Side-chain chemistry of a minibinder against a Parasutterella RelE/ParE family toxin

The site on this target, a type II toxin-antitoxin system RelE/ParE family toxin from Parasutterella, posed a problem of mixed chemistry. Its largely helical surface placed aliphatic and aromatic side chains close beside acidic and basic ones, so a binder had to cover nonpolar surface without cutting nearby charges off from water or a polar partner. All structures and outcomes were computed rather than measured, with each effect inferred by comparing predicted interfaces.

Target sequence: MDKVKTSLIEAEKGSQLFEIEFANQKALDELVMLPTAIRAKCFYLLERMKVDGPNLGEPFTKKIAGTGSLFEIRAKALEGIGRCIYCVCVQKRIVILHSFVKKTQKTPAKNLEIALKRYKEFINDNY

Starting sequence of the 78-residue minibinder: QSAREIYRELFLNIFKRVYSFVKGGKKGSPAFRRLLRSLKRNHPDIYDFAIAFVKAIDDDDDDDDDDDDDDDKKKKKQ

The predicted pose of the binder on its target:
Amino acid sequence: MDKVKTSLIEAEKGSQLFEIEFANQKALDELVMLPTAIRAKCFYLLERMKVDGPNLGEPFTKKIAGTGSLFEIRAKALEGIGRCIYCVCVQKRIVILHSFVKKTQKTPAKNLEIALKRYKEFINDNY
Amino acid sequence: QSAREIYRELFLNIFKRVYSFVKGGKKGSPAFRRLLRSLKRNHPDIYDFAIAFVKAIDDDDDDDDDDDDDDDKKKKKQ
């Protein structure tokens, strides 16, 4: 009997259950303080990721080129476009690193620098 | 406990309640309408969030200008 292949049980429980973590208190506060409609879209996408997994795919999530480990949520809403940079860690953990409102069509290098710094700090503190 | 910490805890607790109604298919229920009325009266910013969250579930719009160039100036030219 294959203990991991009982598909009926998985369908009853959902396919993938991830947990959302925050790199630090600032990362949580940034998300909670986003403009209302952007914040709502971000929380909706995060709840989807907890069940469907961290790679929802474009247009909702995208890998950040050149980083190797970082991804971003793209939250288009009435007030503009929000970004939440995150990584995926072992044991089904989605770690939110930095959230901001996109002022231009590009992710400014400053925001990526903040996320990378928090990523490195999080890894060092937890490993 | 700072004002920011208090707001954060309040918002997250209310979000969990809103999400449970929506996930349970109860966003048309009298109980959810009562929650929304209470939020509009007592925490209007969180009420606005709750309305936006319900709309976000139905709004799968990807027509933004997503000319996304994250390699920002490193290839500058060419």
């Amino acid at each position: 009997m294959d203990k991991v292949k009982t598909s009926l049980i998985e369908a009853e429980k959902g396919s993938q259950l991830f947990e959302i973590e925050f790199a630090n208190q600032k990362a949580l506060d940034e998300l909670v303080m986003l403009p209302t409609a952007i914040r709502a879209k971000c929380f909706y996408l995060l709840e989807r990721m907890k069940v469907d997994g961290p790679n929802l795919g474009e247009p909702f999530t995208k890998k950040i080129a050149g980083t190797g480990s970082l991804f971003e949520i793209r939250a288009k809403a009435l007030e503009g476009i929000g970004r939440c940079i995150y990584c995926v860690c072992v044991q089904k953990r989605i770690v939110i690193l930095h959230s901001f409102v996109k002022k231009t069509q590009k992710t400014p290098a400053k925001n990526l620098e903040i996320a990378l710094k928090r990523y490195k700090e999080f890894i060092n503190d937890n490993y | 406990q700072s004002a920011r910490e208090i707001y954060r805890e309040l918002f997250l607790n209310i979000f969990k309640r809103v999400y449970s109604f929506v996930k349970g298919g109860k966003k048309g229920s009298p109980a959810f309408r009562r929650l929304l009325r209470s939020l509009k009266r007592n925490h209007p910013d969180i009420y606005d969030f709750a309305i936006a969250f319900v709309k976000a579930i139905d709004d799968d719009d990807d027509d933004d200008d997503d000319d996304d160039d994250d390699d920002d100036k490193k290839k500058k030219k060419q």

The starting design met the target through its first and third helices, which were followed by an aspartate-rich tail. It served as the initial reference, meaning the best design so far, from which each variant was made and against which it was judged. All substitutions were in the binder.

Once p.Ala52Ser and p.Asp59Glu were introduced, the design was predicted to bind about as tightly as before, and neither was kept. In the binder's third helix, Ala52 had rested against target Ala37, whereas serine only grazed target Thr36, Ala37 and Ala40. Position 59 had no stable partner with either acid. The binder moved on the site and its Asp64 left target Lys76, at no evident net cost.

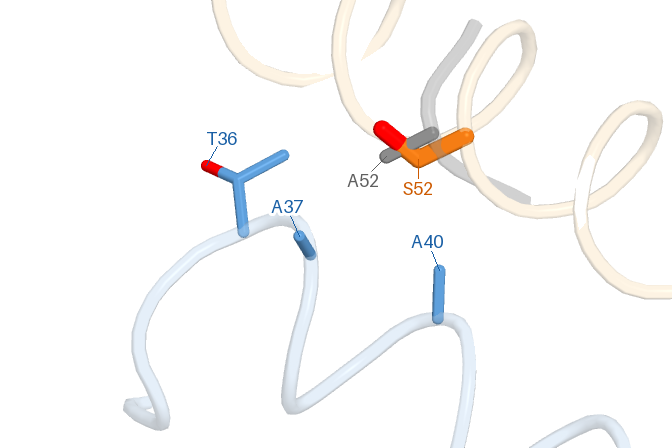
The p.Ala52Ser substitution beside target Thr36, Ala37 and Ala40, with the old side chain in gray, the new one in orange and target residues in blue. Dashes in these pictures mark polar contacts in a single prediction; the text goes by what most predictions agree on, which may be fewer bonds.

Relative to the reference, p.Asp72Trp did not appreciably alter the modelled association and was set aside. The tail aspartate had made no lasting contact, while tryptophan lay against target Ile64, Thr107 and Leu112. Other contacts appeared, including a salt bridge from binder Asp70 to target Arg83, and binder Asp64 again left target Lys76. The new contacts may have counted for little because they came mostly from a presumably flexible tail.

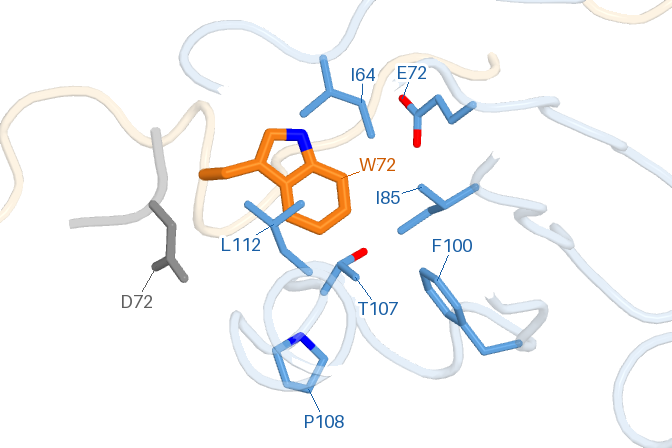
The p.Asp72Trp substitution near target Ile64, Thr107 and Leu112, with the old binder superimposed on the new pose.

For the p.Phe53Ile variant, the predicted verdict was an impaired binder, and the reference stood. From the third helix, Phe53 had spanned target Ala40, Phe43 and Tyr44, but isoleucine only brushed Ala40. The binder repositioned, bringing its Phe15 and Tyr19 against target Tyr44 while losing, among other things, the hydrogen bond from its Tyr7 to target Arg39. A shorter, branched side chain probably could not reach the two target rings as phenylalanine had.

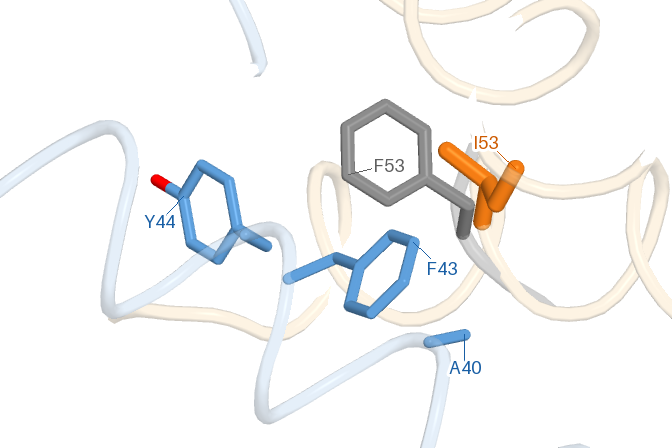
The p.Phe53Ile substitution with target Ala40, Phe43 and Tyr44.

The p.Tyr7His variant was expected to be far less able to bind the target and was discarded. In the first helix, Tyr7 had done two jobs, covering target Val32 and Met33 and hydrogen bonding to target Arg39. With histidine, the binder could not be placed reliably, so there were no new contacts to interpret. The smaller, more polar ring plausibly offered too little surface and too little reach.

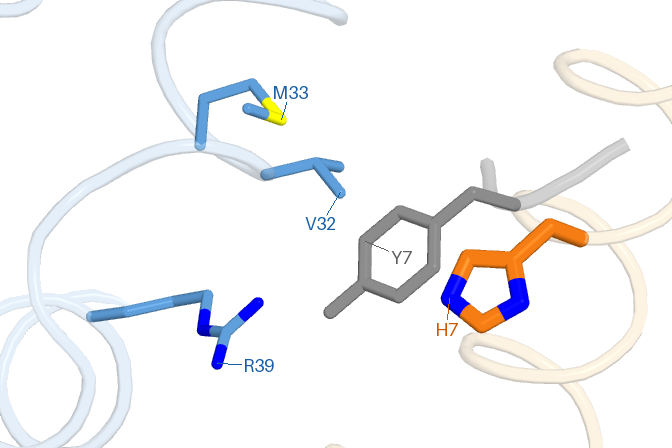
The p.Tyr7His substitution with target Val32, Met33 and Arg39.

As for p.Tyr7Lys, it greatly weakened predicted affinity and was not kept. No dependable binding arrangement emerged. Lysine had length but no flat face to lay over target Val32 and Met33, and it would have brought a positive charge toward target Arg39, where tyrosine had supplied a hydrogen bond partner.

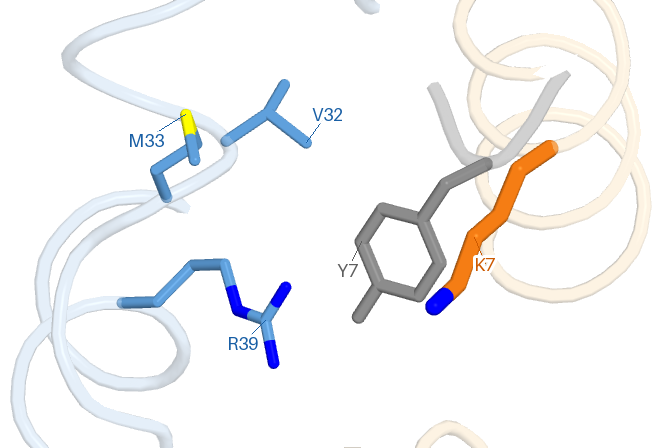
The p.Tyr7Lys substitution with target Val32, Met33 and Arg39.

Once p.Tyr7Gln was introduced, the design became a much weaker binder in the prediction, and the starting design remained the reference. Its position on the target was again uncertain. Glutamine was neutral and capable of hydrogen bonding, so charge repulsion could not account for all three losses at this position. The likelier common cause was removal of a large aromatic ring that also held a hydroxyl within reach of target Arg39.

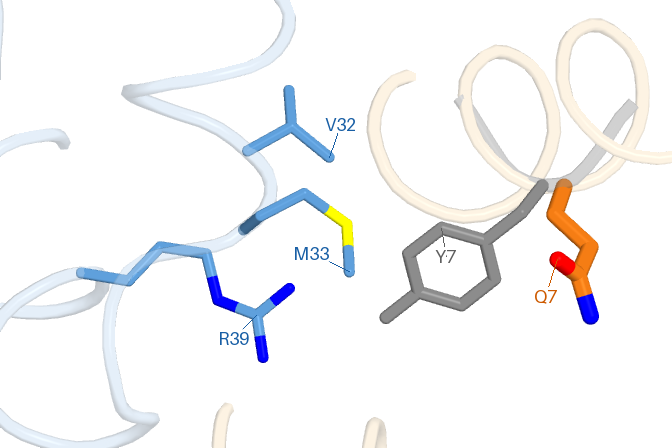
The p.Tyr7Gln variant superimposed on the earlier design's pose, with target Val32, Met33 and Arg39.

Relative to the reference, p.Phe49Ile sharply weakened the computed association and was rejected. Phe49, in the binder's third helix, had lain against target Arg39, Ala40 and Phe43, and the isoleucine variant had no trustworthy placement. Hydrophobic character alone was apparently insufficient here. A flat ring may have suited the neighbouring arginine and phenylalanine in a way that a branched chain could not.

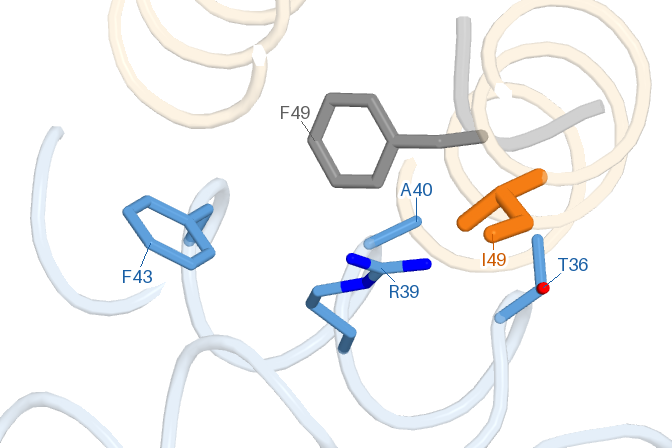
The p.Phe49Ile variant superimposed on the earlier design's pose, with target Thr36, Arg39, Ala40 and Phe43.

For the variant combining p.Phe11Tyr and p.Asp69Gly, the predicted verdict was a severely impaired binder, and both were dropped. Binder Phe11 had sat among target Val32, Arg39 and Phe43, whereas Asp69 in the tail had no consistent partner. The new complex was too uncertain to read. Suspicion fell on the added hydroxyl, which could have been crowded or buried without a partner, but the two substitutions were not tested separately.

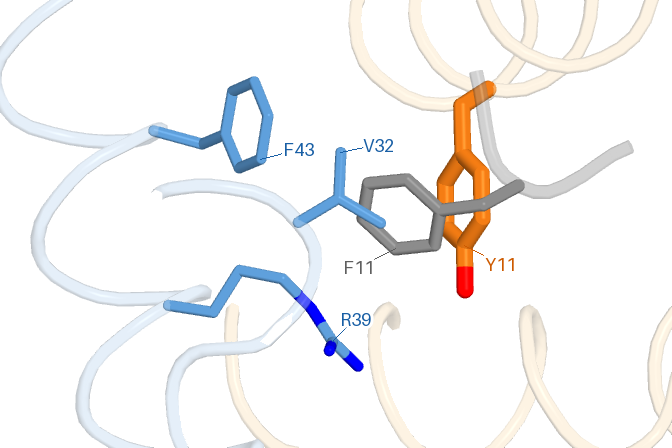
The p.Phe11Tyr substitution with target Val32, Arg39 and Phe43.

The p.Ile57Val substitution was predicted to leave the design better able to bind, and this variant became the reference. At this third-helix position, isoleucine and valine both leaned on target Tyr44. The binder shifted, and its Asp64 lost contact with target Lys76. Trimming one carbon may have let the helix settle more comfortably, although the contacts themselves did not explain the gain.

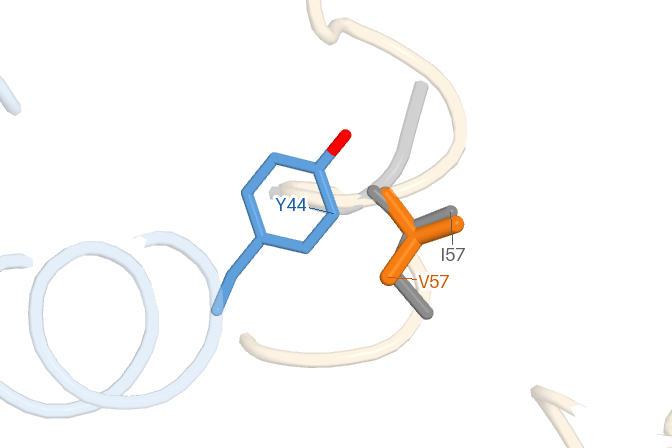
The p.Ile57Val substitution beside target Tyr44.

In the case of p.Phe15Tyr, predicted affinity improved, and the substitution joined Val57 in the reference. Phe15 in the first helix had already touched target Phe43 and Glu47. Tyrosine preserved both contacts and added a hydrogen bond to Glu47, while target Tyr44 exchanged a contact with binder Asp60 for one with binder Ala56. The benefit probably came from matching a boundary on the target, with the ring against nonpolar surface and the hydroxyl beside a carboxylate.

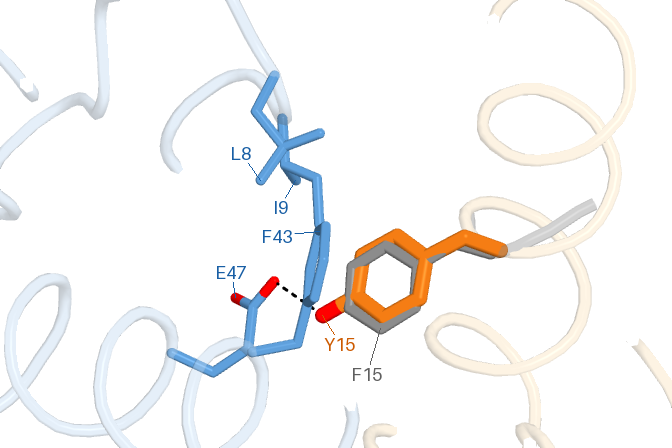
The p.Phe15Tyr substitution with target Leu8, Ile9, Phe43 and Glu47.

With p.Ala52Leu and p.Asp68Val introduced, the modelled binder became neither clearly tighter nor weaker, and the reference was unchanged. Leucine turned the glancing contacts of binder Ala52 into fuller ones with target Thr36 and Ala37. In the tail, valine gave up the salt bridge from Asp68 to target Arg74, and elsewhere binder Leu12 left target Leu8. A gain and a loss might have cancelled, or neither might have mattered much.

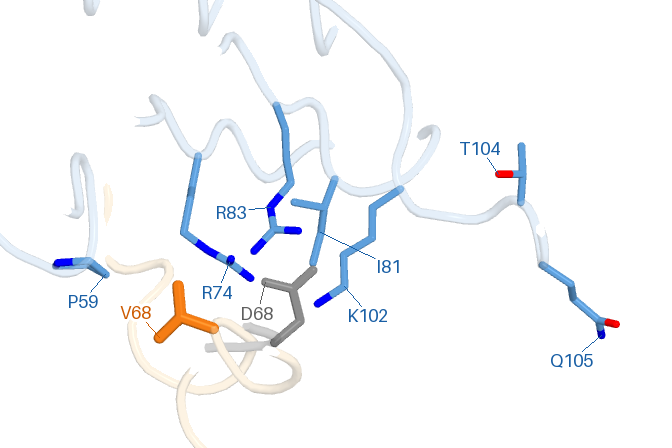
The p.Asp68Val substitution with nearby target residues, including Arg74, Arg83 and Lys102.

Compared with the reference, p.Asp63Leu made little difference to the predicted association and was not retained. The tail aspartate had just skimmed target Pro59, and leucine found no regular partner. As the binder moved, its Asp60 gained a contact with target Tyr44 and a salt bridge to target Arg48, while its Asp69 lost one to target Lys102. The tail seemed able to trade charge pairs with little consequence.

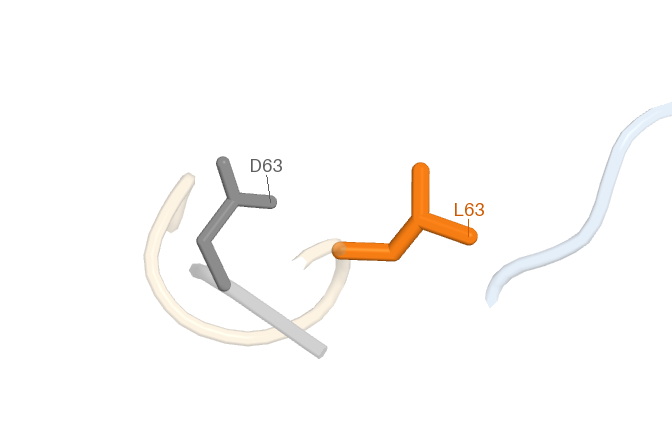
The p.Asp63Leu substitution, with no target residue near enough to be drawn.

The computed verdict on p.Glu9Tyr together with p.Lys23His was an impaired binder, so neither was carried forward. Both lay in the first helix, where position 9 had no settled contact before or after. Binder Lys23 had lain against target Glu12 and formed a salt bridge that the shorter, mostly neutral histidine did not replace. Binder Leu12 and Asp69 also parted from target Leu8 and Lys102, respectively. Losing the Lys23 bridge was a plausible cause, but this paired variant could not establish it.

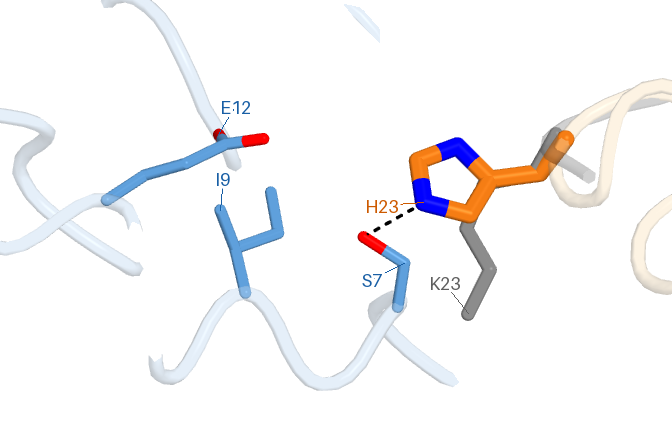
The p.Lys23His substitution with target Ser7, Ile9 and Glu12.

The variant carrying p.Phe53His and p.Asp70His was expected to be less able to bind and was set aside. His53 kept contact with target Ala40 and Tyr44 and hydrogen bonded to target Glu47, but no longer met target Phe43. His70 lost the aspartate's salt bridge to target Arg74, and the same binder Leu12 and Asp69 contacts disappeared again. Either substitution could have contributed. Still, both replacements of Phe53 had lost target Phe43, suggesting that this ring contact was worth preserving even at the expense of a new hydrogen bond.

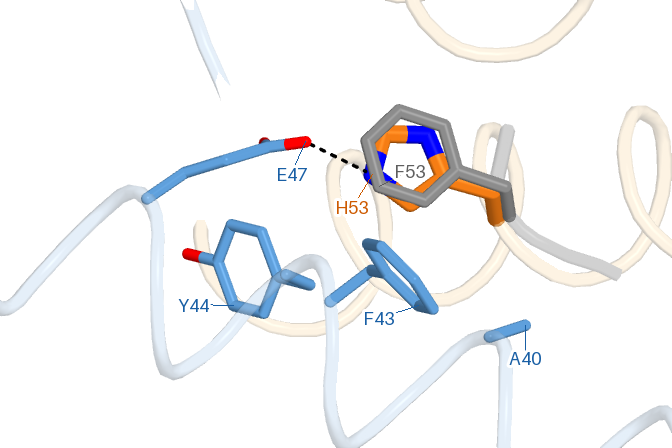
The p.Phe53His substitution with target Ala40, Phe43, Tyr44 and Glu47.

As for p.Phe49Leu with p.Asp65Gly, the pair greatly weakened predicted affinity and was discarded. Binder Phe49 had covered target Arg39, Ala40 and Phe43, while Asp65 in the tail had held nothing steadily. The variant yielded no reliable complex. The earlier isoleucine result pointed toward loss of the ring, though an effect of the glycine could not be excluded.

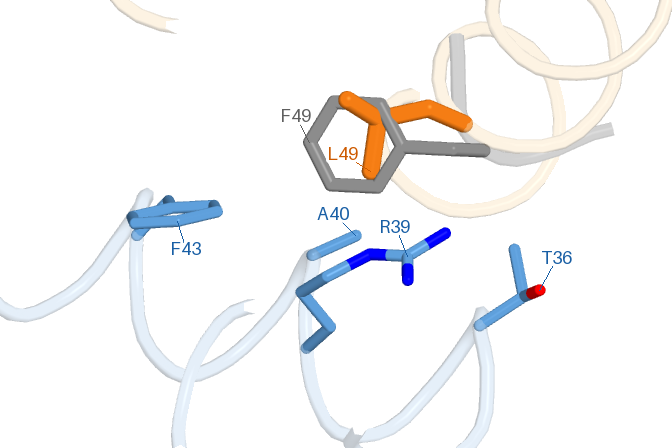
The p.Phe49Leu substitution with target Thr36, Arg39, Ala40 and Phe43.

Once p.Ala56Ile and p.Asp61Gly were introduced, the design became a tighter predicted binder, and both entered the reference. In the third helix, Ile56 retained the alanine's contacts with target Lys41 and Tyr44 and extended to target Ala40. Just past that helix, Gly61 lightly touched target Lys41, Tyr44 and Phe60, where aspartate had made no lasting contact. The binder shifted, its Asp60 gained a backbone hydrogen bond to target Tyr44, and its Leu12 left target Leu8. Isoleucine may have filled spare room while glycine let the loop approach more closely, but the credit belonged to the pair.

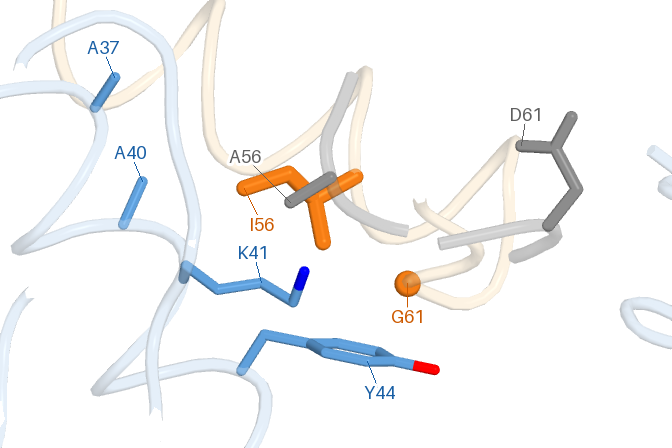
The p.Ala56Ile and p.Asp61Gly substitutions with target Ala37, Ala40, Lys41 and Tyr44.

Relative to this reference, p.Lys40Arg left the computed association essentially unaltered and was not adopted. Neither side chain engaged the target consistently from this position in the binder's second helix. The result fitted an exchange that conserved charge away from the interface.

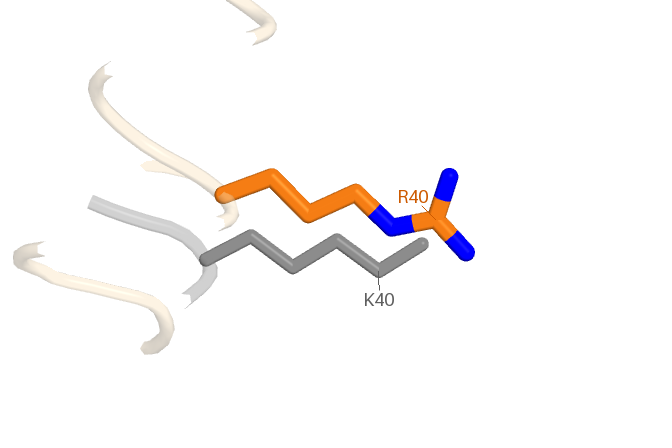
The p.Lys40Arg substitution, with no target residue close enough to show.

For p.Phe49Leu alone, the predicted verdict was a severely impaired binder, and the reference stood. Without the ring against target Arg39, Ala40 and Phe43, the binder once more lacked a well-defined placement. This time no tail substitution complicated the reading. Both isoleucine and leucine had fared badly, supporting the inference that position 49 needed the size or aromatic shape of phenylalanine.

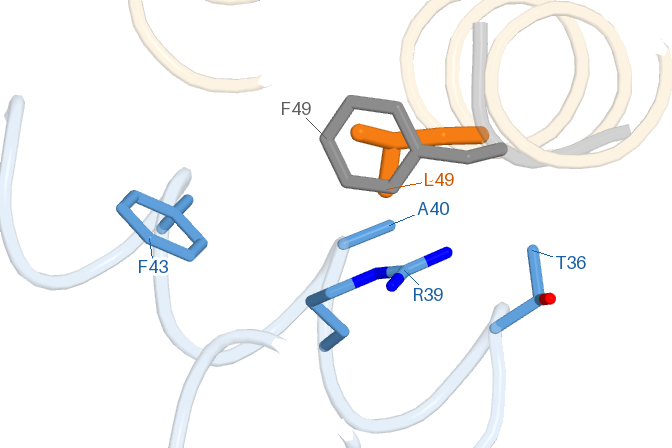
The p.Phe49Leu substitution beside target Thr36, Arg39, Ala40 and Phe43.

In the case of p.Asp68Asn, predicted affinity stayed about as it was, and the substitution was not kept. In this reference the tail aspartate had no stable target partner, and neither did asparagine. The binder moved and its Asp60 lost the backbone hydrogen bond to target Tyr44, which suggested that this bond was not essential.

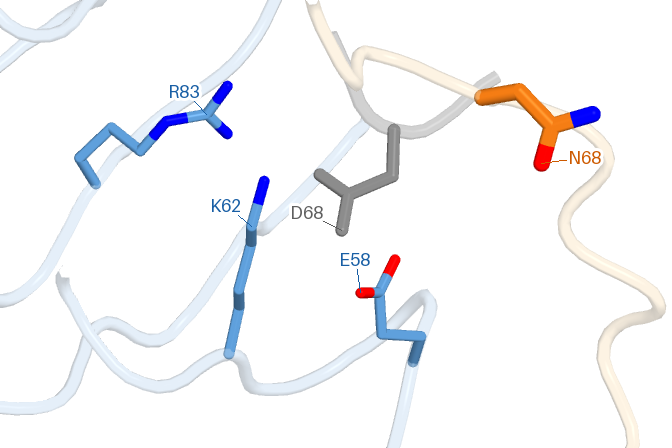
The p.Asp68Asn substitution with target Glu58, Lys62 and Arg83.

The best design overall carried p.Phe15Tyr, p.Ala56Ile, p.Ile57Val and p.Asp61Gly. It was predicted to bind far better than the starting design, and its interface was modelled with confidence.

Final sequence: QSAREIYRELFLNIYKRVYSFVKGGKKGSPAFRRLLRSLKRNHPDIYDFAIAFVKIVDDDGDDDDDDDDDDDKKKKKQ

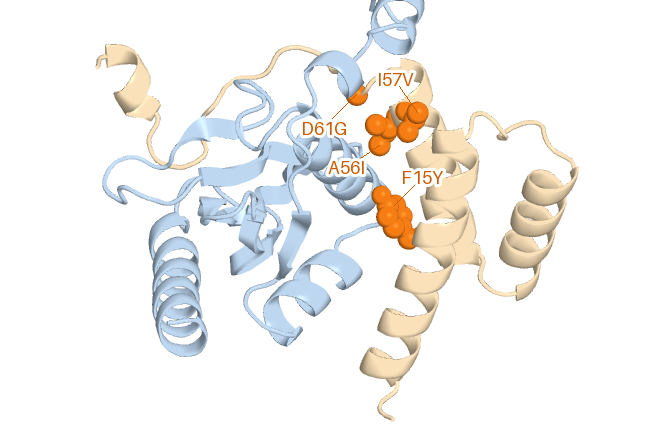
The whole final complex, with the target in pale blue, the binder in pale orange and side chains that differ from the start as orange spheres.

The predictions favored a binder with an aromatic core laid over the target's surface from Val32 to Glu47. In the binder's first helix, this meant Tyr7 against target Val32, Met33 and Arg39, and Tyr15 covering target Phe43 while hydrogen bonding to target Glu47. Binder Phe11 probably belonged to the same core, on the evidence of a paired variant. In the third helix, it meant Phe49 and Phe53 over target Ala40 and Phe43. Near target Tyr44, the preference was for valine over isoleucine at binder position 57, and for Ile56 together with Gly61. Around this core, binder Arg4 and Arg8 paired with target Asp29, binder Leu12 covered target Leu28 and Phe43, and binder Tyr19 met target Glu47, although none of these was varied.

The predictions disfavored histidine, lysine or glutamine at binder position 7 and branched aliphatic replacements at positions 49 and 53. Paired variants also argued, less conclusively, against a hydroxyl at position 11 and histidine at position 23 or 53. Adding hydrophobic residues or removing charges farther along the acidic tail brought no clear gain. What this target appeared to favor most was keeping the binder's rings in place, adjusting the size of the aliphatic side chains beside them, and adding a polar group where it could reach a partner without giving up nonpolar contact.